The starting design is a 116-residue nanobody that lies against the bacterial addiction module toxin RelE, using its framework as well as its CDR loops. Every structure and outcome here comes from computational prediction, and none has been tested experimentally.

Target sequence: MTSVPLWELRISKVVEKSVRRAPRPDRERLLHALDDMRQNPFTGDVARLKGEPSTFRRRVGDWRVLFDVYVSHRIVEVVAIVRRTTTTHRHR

Starting nanobody: QVQLQESGGGLVQAGGSLRLSCAASGNTIGIFYMGWYRQAPGKEREFVAGIIRSRTNYADSVKGRFTISRDNAKNTVYLQMNSLKPEDTAVYYCAAVDKVNPDLYWGQGTQVTVSS

In silico complex, binder last:
Amino acid sequence: MTSVPLWELRISKVVEKSVRRAPRPDRERLLHALDDMRQNPFTGDVARLKGEPSTFRRRVGDWRVLFDVYVSHRIVEVVAIVRRTTTTHRHR
Amino acid sequence: QVQLQESGGGLVQAGGSLRLSCAASGNTIGIFYMGWYRQAPGKEREFVAGIIRSRTNYADSVKGRFTISRDNAKNTVYLQMNSLKPEDTAVYYCAAVDKVNPDLYWGQGTQVTVSS
């Protein structure tokens, strides 16, 4: 269900390409996550990246969506989408 | 720096109800988001419900059964969980985000166990 977005989602051409190149099941999950972020960027499995002042991570299967939130302007900037390539550690 | 304290978890029969509470303390003036997440053993953490100002969002799996609400005076959010199912069994975590945006704050979690 799409409602009126609260947040402007900004995605660079590089990030768009990463989504298009993902395998189809992953691409569909990534697109759904990006759409959810327009309503509320914190609706997923989110965490703060250690050592980064303002960057959050949203887990989408084997992928990570890295984003910044600019509250005053109601902007979510997706800075990267990356796939995990190593053994996952389930840390706090 | 913000501390979050969850309460209200426990053991309940399927079909029953629980109400979780999460109180924020410390430097709370900039908190603009509070939400609930859950993690069952062997599963990824998932979003349950969240509130930004007066707008609420719910995971599809809990819509119509769970309600998030906020006490404006206390920086406290509640999760009313009705019609509980065994698949709702998880540790439930409260989270908050400050608009100055230094960090995402997490509570310690409260166990909810729904027996059939």

Numbering is sequential along each chain, with no antibody scheme applied. The binder's Phe32, Tyr33 and Val97 gather around target Phe42, whose backbone takes a hydrogen bond from binder Tyr37. Framework Arg45 forms a salt bridge with target Asp45, CDR2 covers target Leu6, Trp7 and Asn40, and CDR3 follows the target strand from Val46 to Arg48. Each variant is compared with the parent sequence, meaning the best design so far.

## Y33F in CDR1

The predicted effect of Y33F on binding is strongly unfavorable. Binder Tyr33 rests against target Phe42, and without its hydroxyl the nanobody can no longer be placed with confidence. No hydrogen bond from that hydroxyl is evident, so the contacts leave the penalty unexplained.

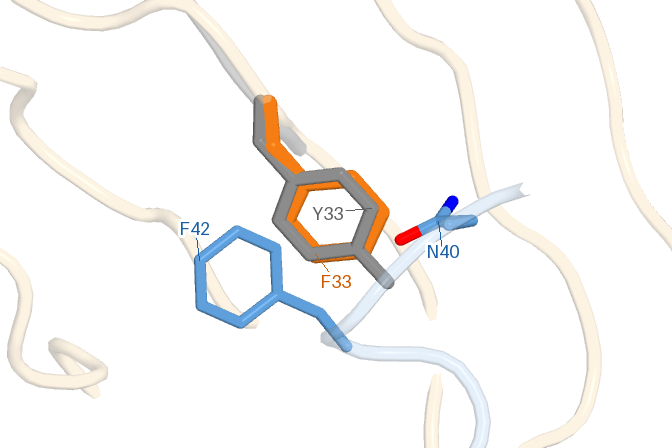
Y33F laid onto the parent's pose, with the old side chain gray, the new one orange, and target Asn40 and Phe42 blue. Dashes in these pictures mark polar contacts in a single prediction; the text follows the consensus of the predictions, so the two can differ.

## V97F in CDR3

For V97F, the computed verdict on binding is unfavorable. Binder Val97 touches target Phe42, whereas the variant has no reliable pose. A phenyl ring may be too bulky for the space valine occupies.

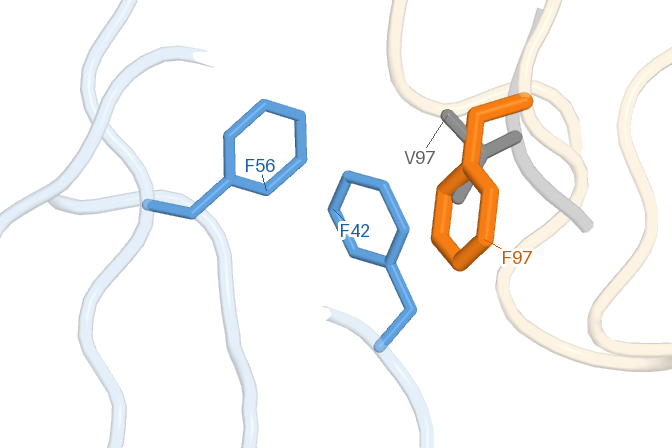
V97F with target Phe42 and Phe56.

## Y33W in CDR1

Built into the parent sequence, Y33W is predicted to loosen binding greatly. Tyrosine's packing against target Phe42 gives way to an uncertain placement of the whole binder, perhaps because the larger indole does not fit.

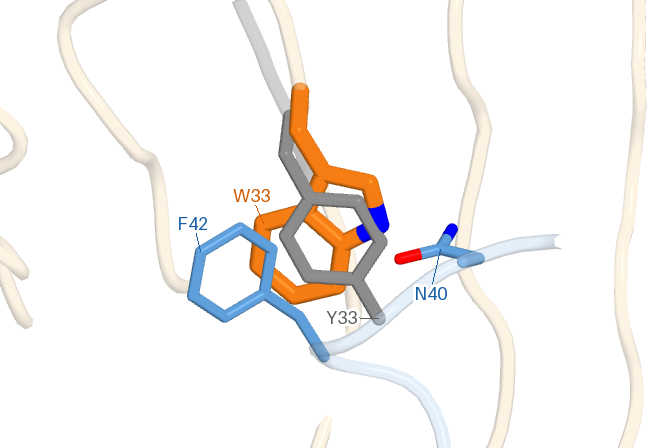
Y33W beside target Asn40 and Phe42.

## P102L in CDR3

When introduced into this binder, P102L improves predicted binding. Leucine keeps proline's backbone hydrogen bond to target Arg48 and reaches target Phe56 and Val69. Binder Asp103 loses its salt bridge to Arg48, while binder Leu104 now leans on that arginine. The added hydrophobic burial probably outweighs the lost charge pair, and P102L is carried forward.

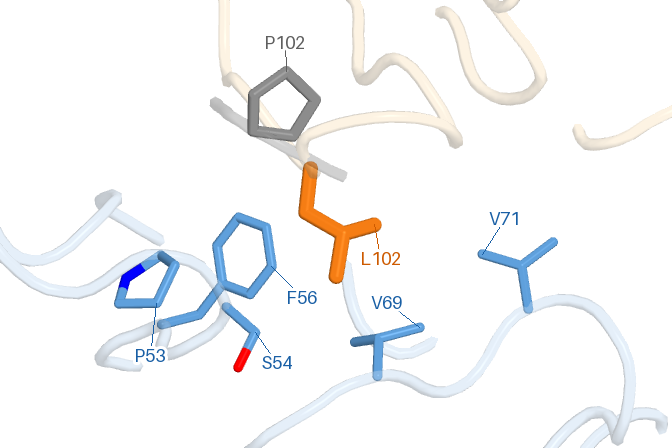
P102L among target Pro53, Ser54, Phe56, Val69 and Val71.

## R53Y in CDR2

The R53Y variant shows stronger modelled binding. Binder Arg53 sits close to the similarly charged target Arg74; tyrosine is neutral and lies against target Leu6. Binder Ile52 also picks up target Phe42. Relief of repulsion and new packing may both contribute, and R53Y joins the parent sequence.

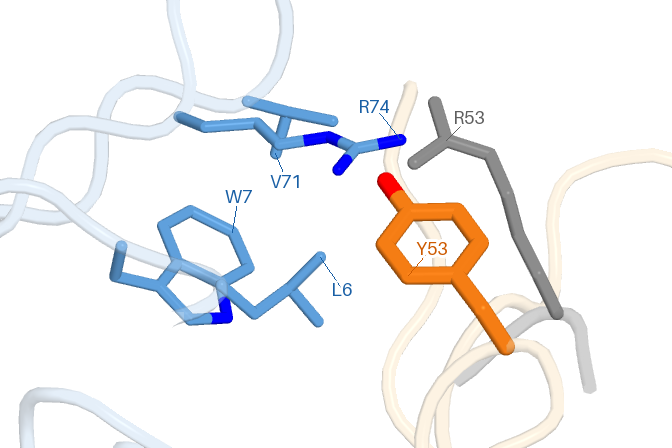
R53Y with target Leu6, Trp7, Val71 and Arg74.

## R55G in CDR2

The expected effect of R55G on binding is roughly nil. Binder Arg55 hydrogen-bonds to the backbone of target Val4 and touches target Leu6, while glycine makes no lasting contact. These interactions near the target's N-terminus seem to add little on balance. The parent keeps arginine.

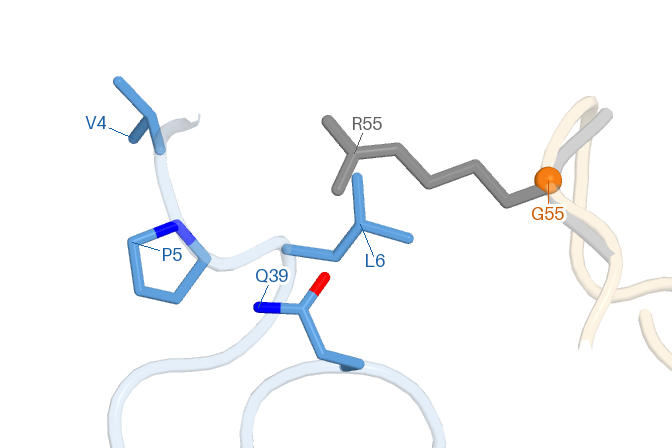
R55G near target Val4, Pro5, Leu6 and Gln39.

## F32Y in CDR1

Looking at F32Y, the binding prediction is sharply unfavorable. Either ring contacts target Trp7, Phe42 and Val71, but a hydroxyl may be costly in so nonpolar a setting. Binder Tyr53, Leu102 and Leu104 also lose their packing against target Leu6, Val69 and Arg48, respectively, although the salt bridge from binder Asp103 returns.

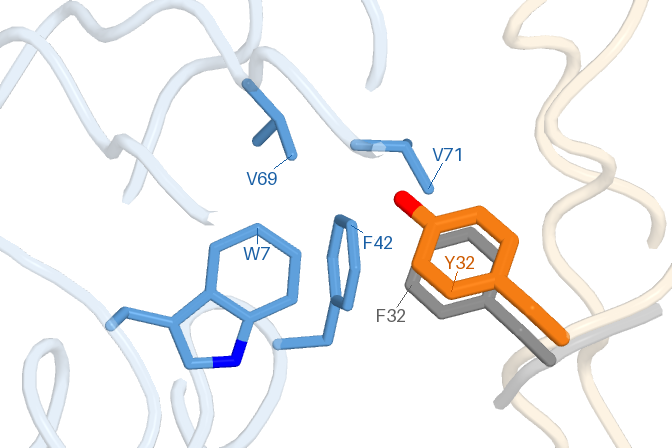
F32Y among target Trp7, Phe42, Val69 and Val71.

## N101Y in CDR3

Engineered into the parent sequence, N101Y leaves predicted binding about the same. Binder Asn101 makes a backbone hydrogen bond to target Arg48, whereas tyrosine only grazes target Arg48 and Pro53. Binder Asn57 also slips off target Thr43. The ring apparently finds little to bury against and is not adopted.

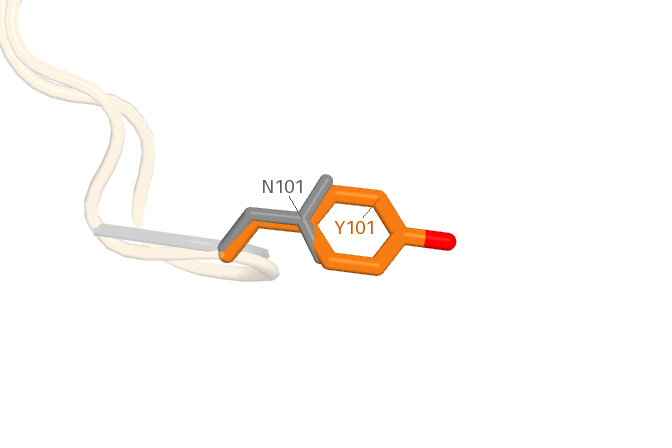
N101Y, with no target residue close enough to draw.

## L102G in CDR3

In this binder, L102G severely impairs computed binding. The backbone hydrogen bond to target Arg48 survives, but leucine's packing, which in this parent covers target Ser54, Phe56 and Val69, disappears. Binder Asn101 and Leu104 lose their hold on Arg48, as does binder Arg55 on target Leu6. The leucine side chain probably both buries surface and steadies the loop.

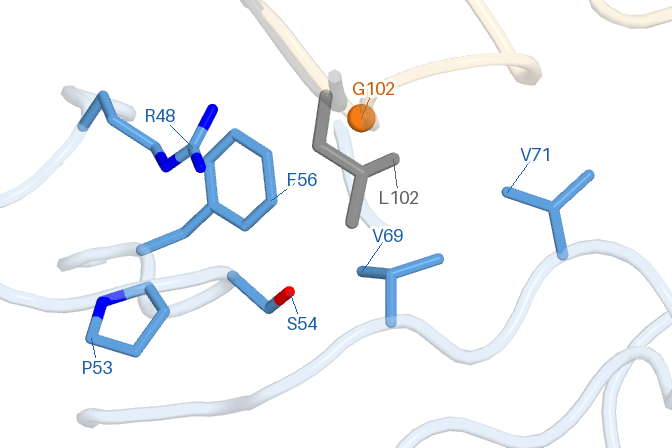
L102G with target Arg48, Ser54, Phe56 and Val69.

## L102D in CDR3

The L102D variant shows much weaker predicted binding. The nanobody adopts a different pose, in which Asp102 forms a salt bridge with target Arg64 in place of leucine's contacts. A carboxylate is presumably unwelcome against target Phe56 and Val69.

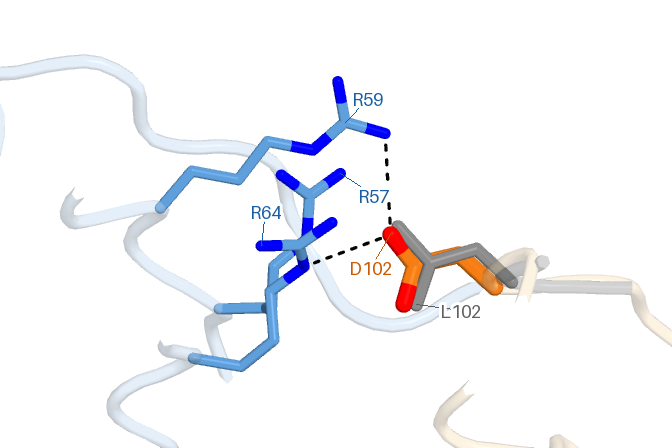
L102D with target Arg57, Arg59 and Arg64, the old binder laid onto the new pose.

## G30S in CDR1

The modelled effect of G30S on binding is negligible. Neither glycine nor serine engages the target consistently, which likely explains the indifference. Glycine stays.

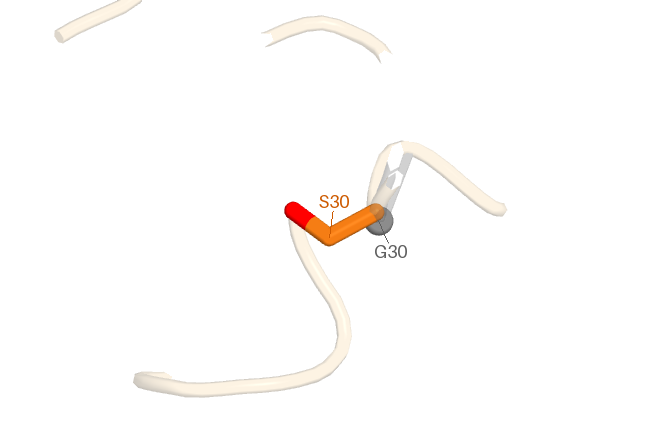
G30S, with no target residue within drawing range.

## V97L in CDR3

For V97L, the predicted verdict on binding is unfavorable. Leucine keeps valine's contact with target Phe42 and adds target Phe56. However, binder Leu102 loses target Val69, and binder Leu104 loses target Ala47 and Arg48. Together with V97F, this suggests that extra bulk here crowds the rest of CDR3.

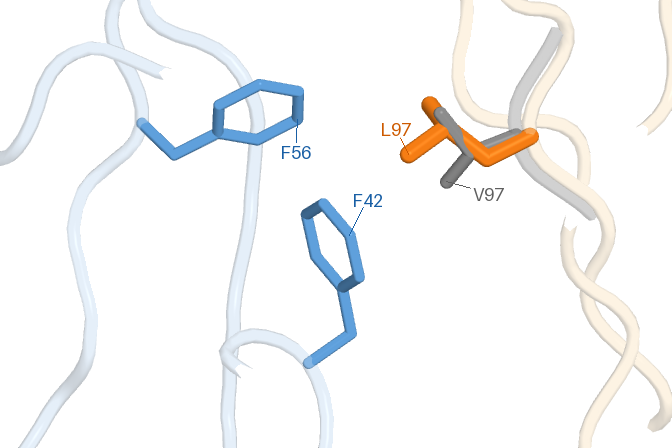
V97L beside target Phe42 and Phe56.

## Y33S in CDR1

Placed in the parent sequence, Y33S is expected to weaken binding drastically. Binder Tyr33 now lies against target Asn40 as well as Phe42, and with serine no dependable binding mode emerges. A hydroxyl on a short side chain apparently cannot stand in for the whole phenol.

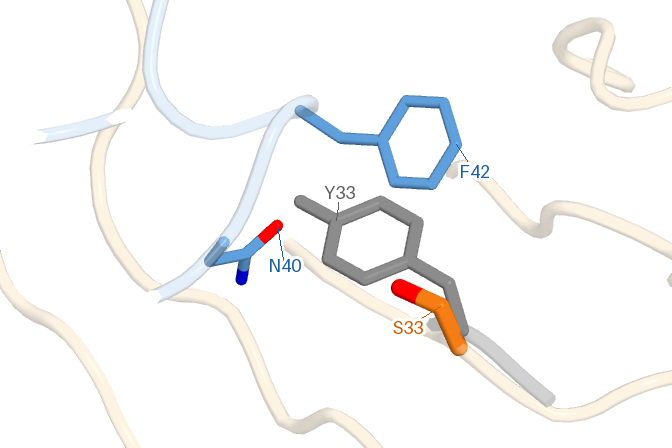
Y33S laid onto the parent's pose, with target Asn40 and Phe42.

## L104M in CDR3

When introduced here, L104M has little effect on predicted binding. Leucine rests on target Ala47 and Arg48, while methionine reaches target Phe56 instead. This looks like an even exchange of packing, and leucine is retained.

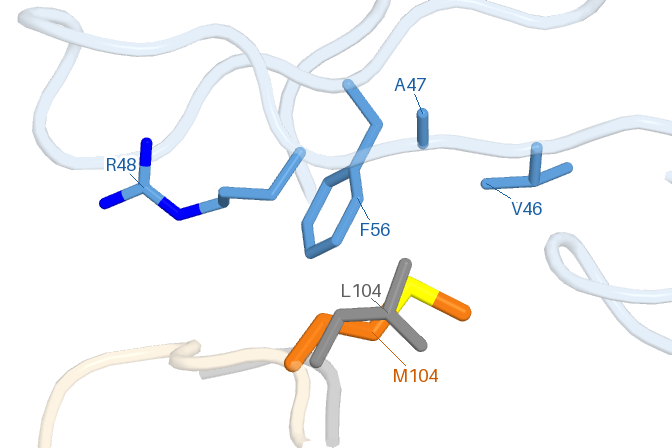
L104M with target Val46, Ala47, Arg48 and Phe56.

## S54G in CDR2

The S54G variant shows improved computed binding and becomes the parent sequence. Binder position 54 has no persistent target contact before or after, and binder Glu44 actually loses a salt bridge to target Arg59, so the contacts do not explain the gain. Glycine might let the CDR2 turn relax.

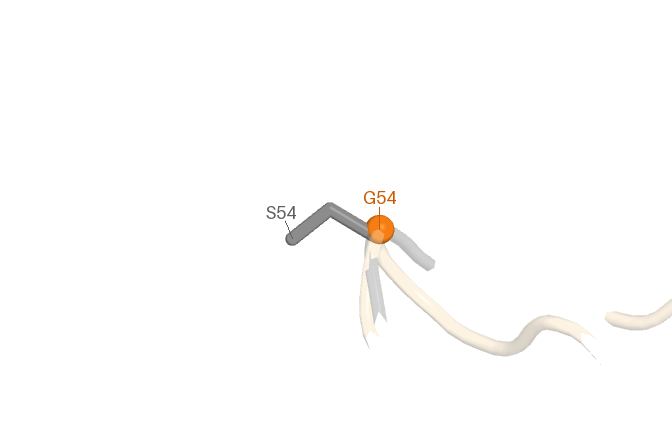
Binder S54G, with no target residue near enough to show.

## Y33F in the current parent

The predicted effect of Y33F on binding is again unfavorable, though less severely so. This time phenylalanine keeps tyrosine's packing against target Asn40 and Phe42. The hydroxyl seems to matter in both backgrounds, for a reason the contacts do not reveal.

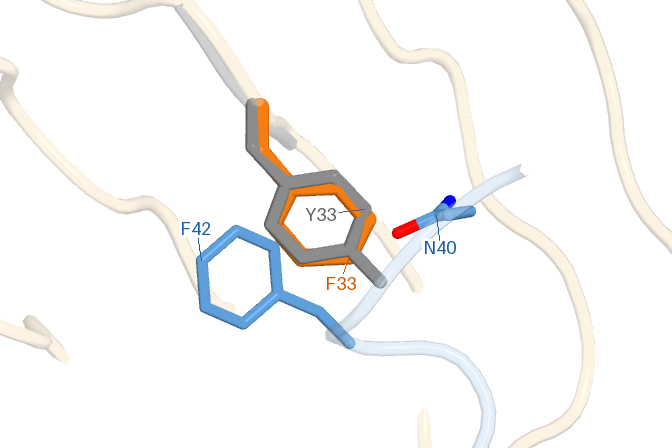
Y33F with target Asn40 and Phe42.

## L104Y in CDR3

Turning to L104Y, the modelled verdict on binding is strongly unfavorable. Leucine lies on target Ala47 and Arg48; tyrosine, in a different overall pose, lies on target Lys50 and hydrogen-bonds to its backbone. Since flexible methionine is tolerated, the rigid ring may simply not fit the original site.

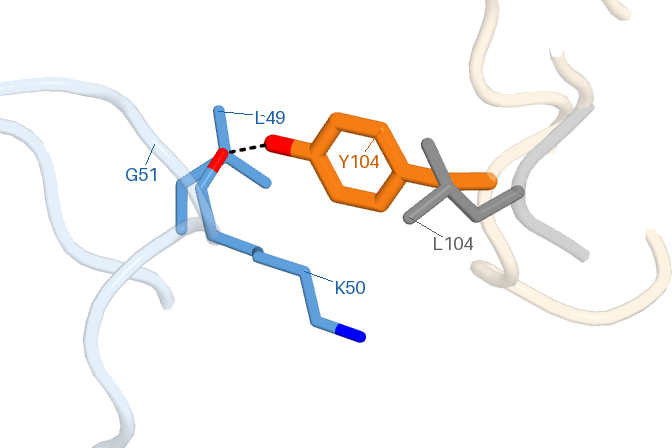
L104Y with target Leu49, Lys50 and Gly51, the old binder laid onto the new pose.

## L102W in CDR3

Built into the parent sequence, L102W greatly loosens predicted binding. Tryptophan holds none of leucine's contacts, and the pose shifts. Binder Phe47 comes off target Gly44, binder Leu104 leaves target Ala47, and binder Asn101 loses its hydrogen bond to target Arg48. The indole is probably too large for this patch.

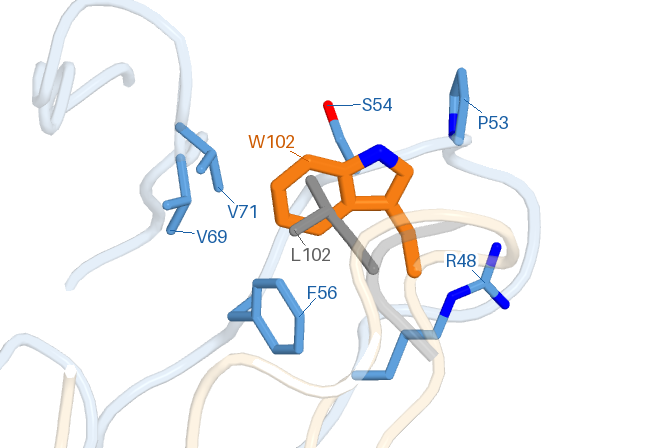
L102W with target Arg48, Ser54, Phe56 and Val69.

## The final design and what RelE favors

The best design carries R53Y, S54G and P102L. It is predicted to bind far better than the start, with a confidently modelled interface.

Final nanobody: QVQLQESGGGLVQAGGSLRLSCAASGNTIGIFYMGWYRQAPGKEREFVAGIIYGRTNYADSVKGRFTISRDNAKNTVYLQMNSLKPEDTAVYYCAAVDKVNLDLYWGQGTQVTVSS

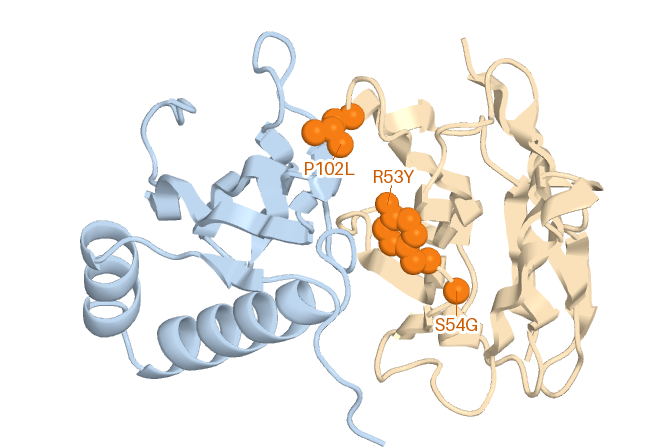
The final complex, with RelE pale blue, the nanobody pale orange and the side chains that differ from the start as orange spheres.

The predictions favor a close fit around target Phe42: phenylalanine at binder position 32, tyrosine with both ring and hydroxyl at 33, and compact valine at 97. They favor leucine at 102 to cover target Phe56 and Val69, leucine or methionine at 104, tyrosine over arginine at 53 beside target Leu6 and Arg74, and glycine at binder position 54. Framework Tyr37, Arg45 and Phe47 hold the target stretch from Phe42 to Val46, though their importance is untested, while binder positions 30, 55 and 101 tolerate the mutations tried.

They argue against a hydroxyl on the ring at 32, replacing the tyrosine at 33, extra bulk at 97, a bulky aromatic at 102 or 104, and removing the side chain at 102 or making it acidic.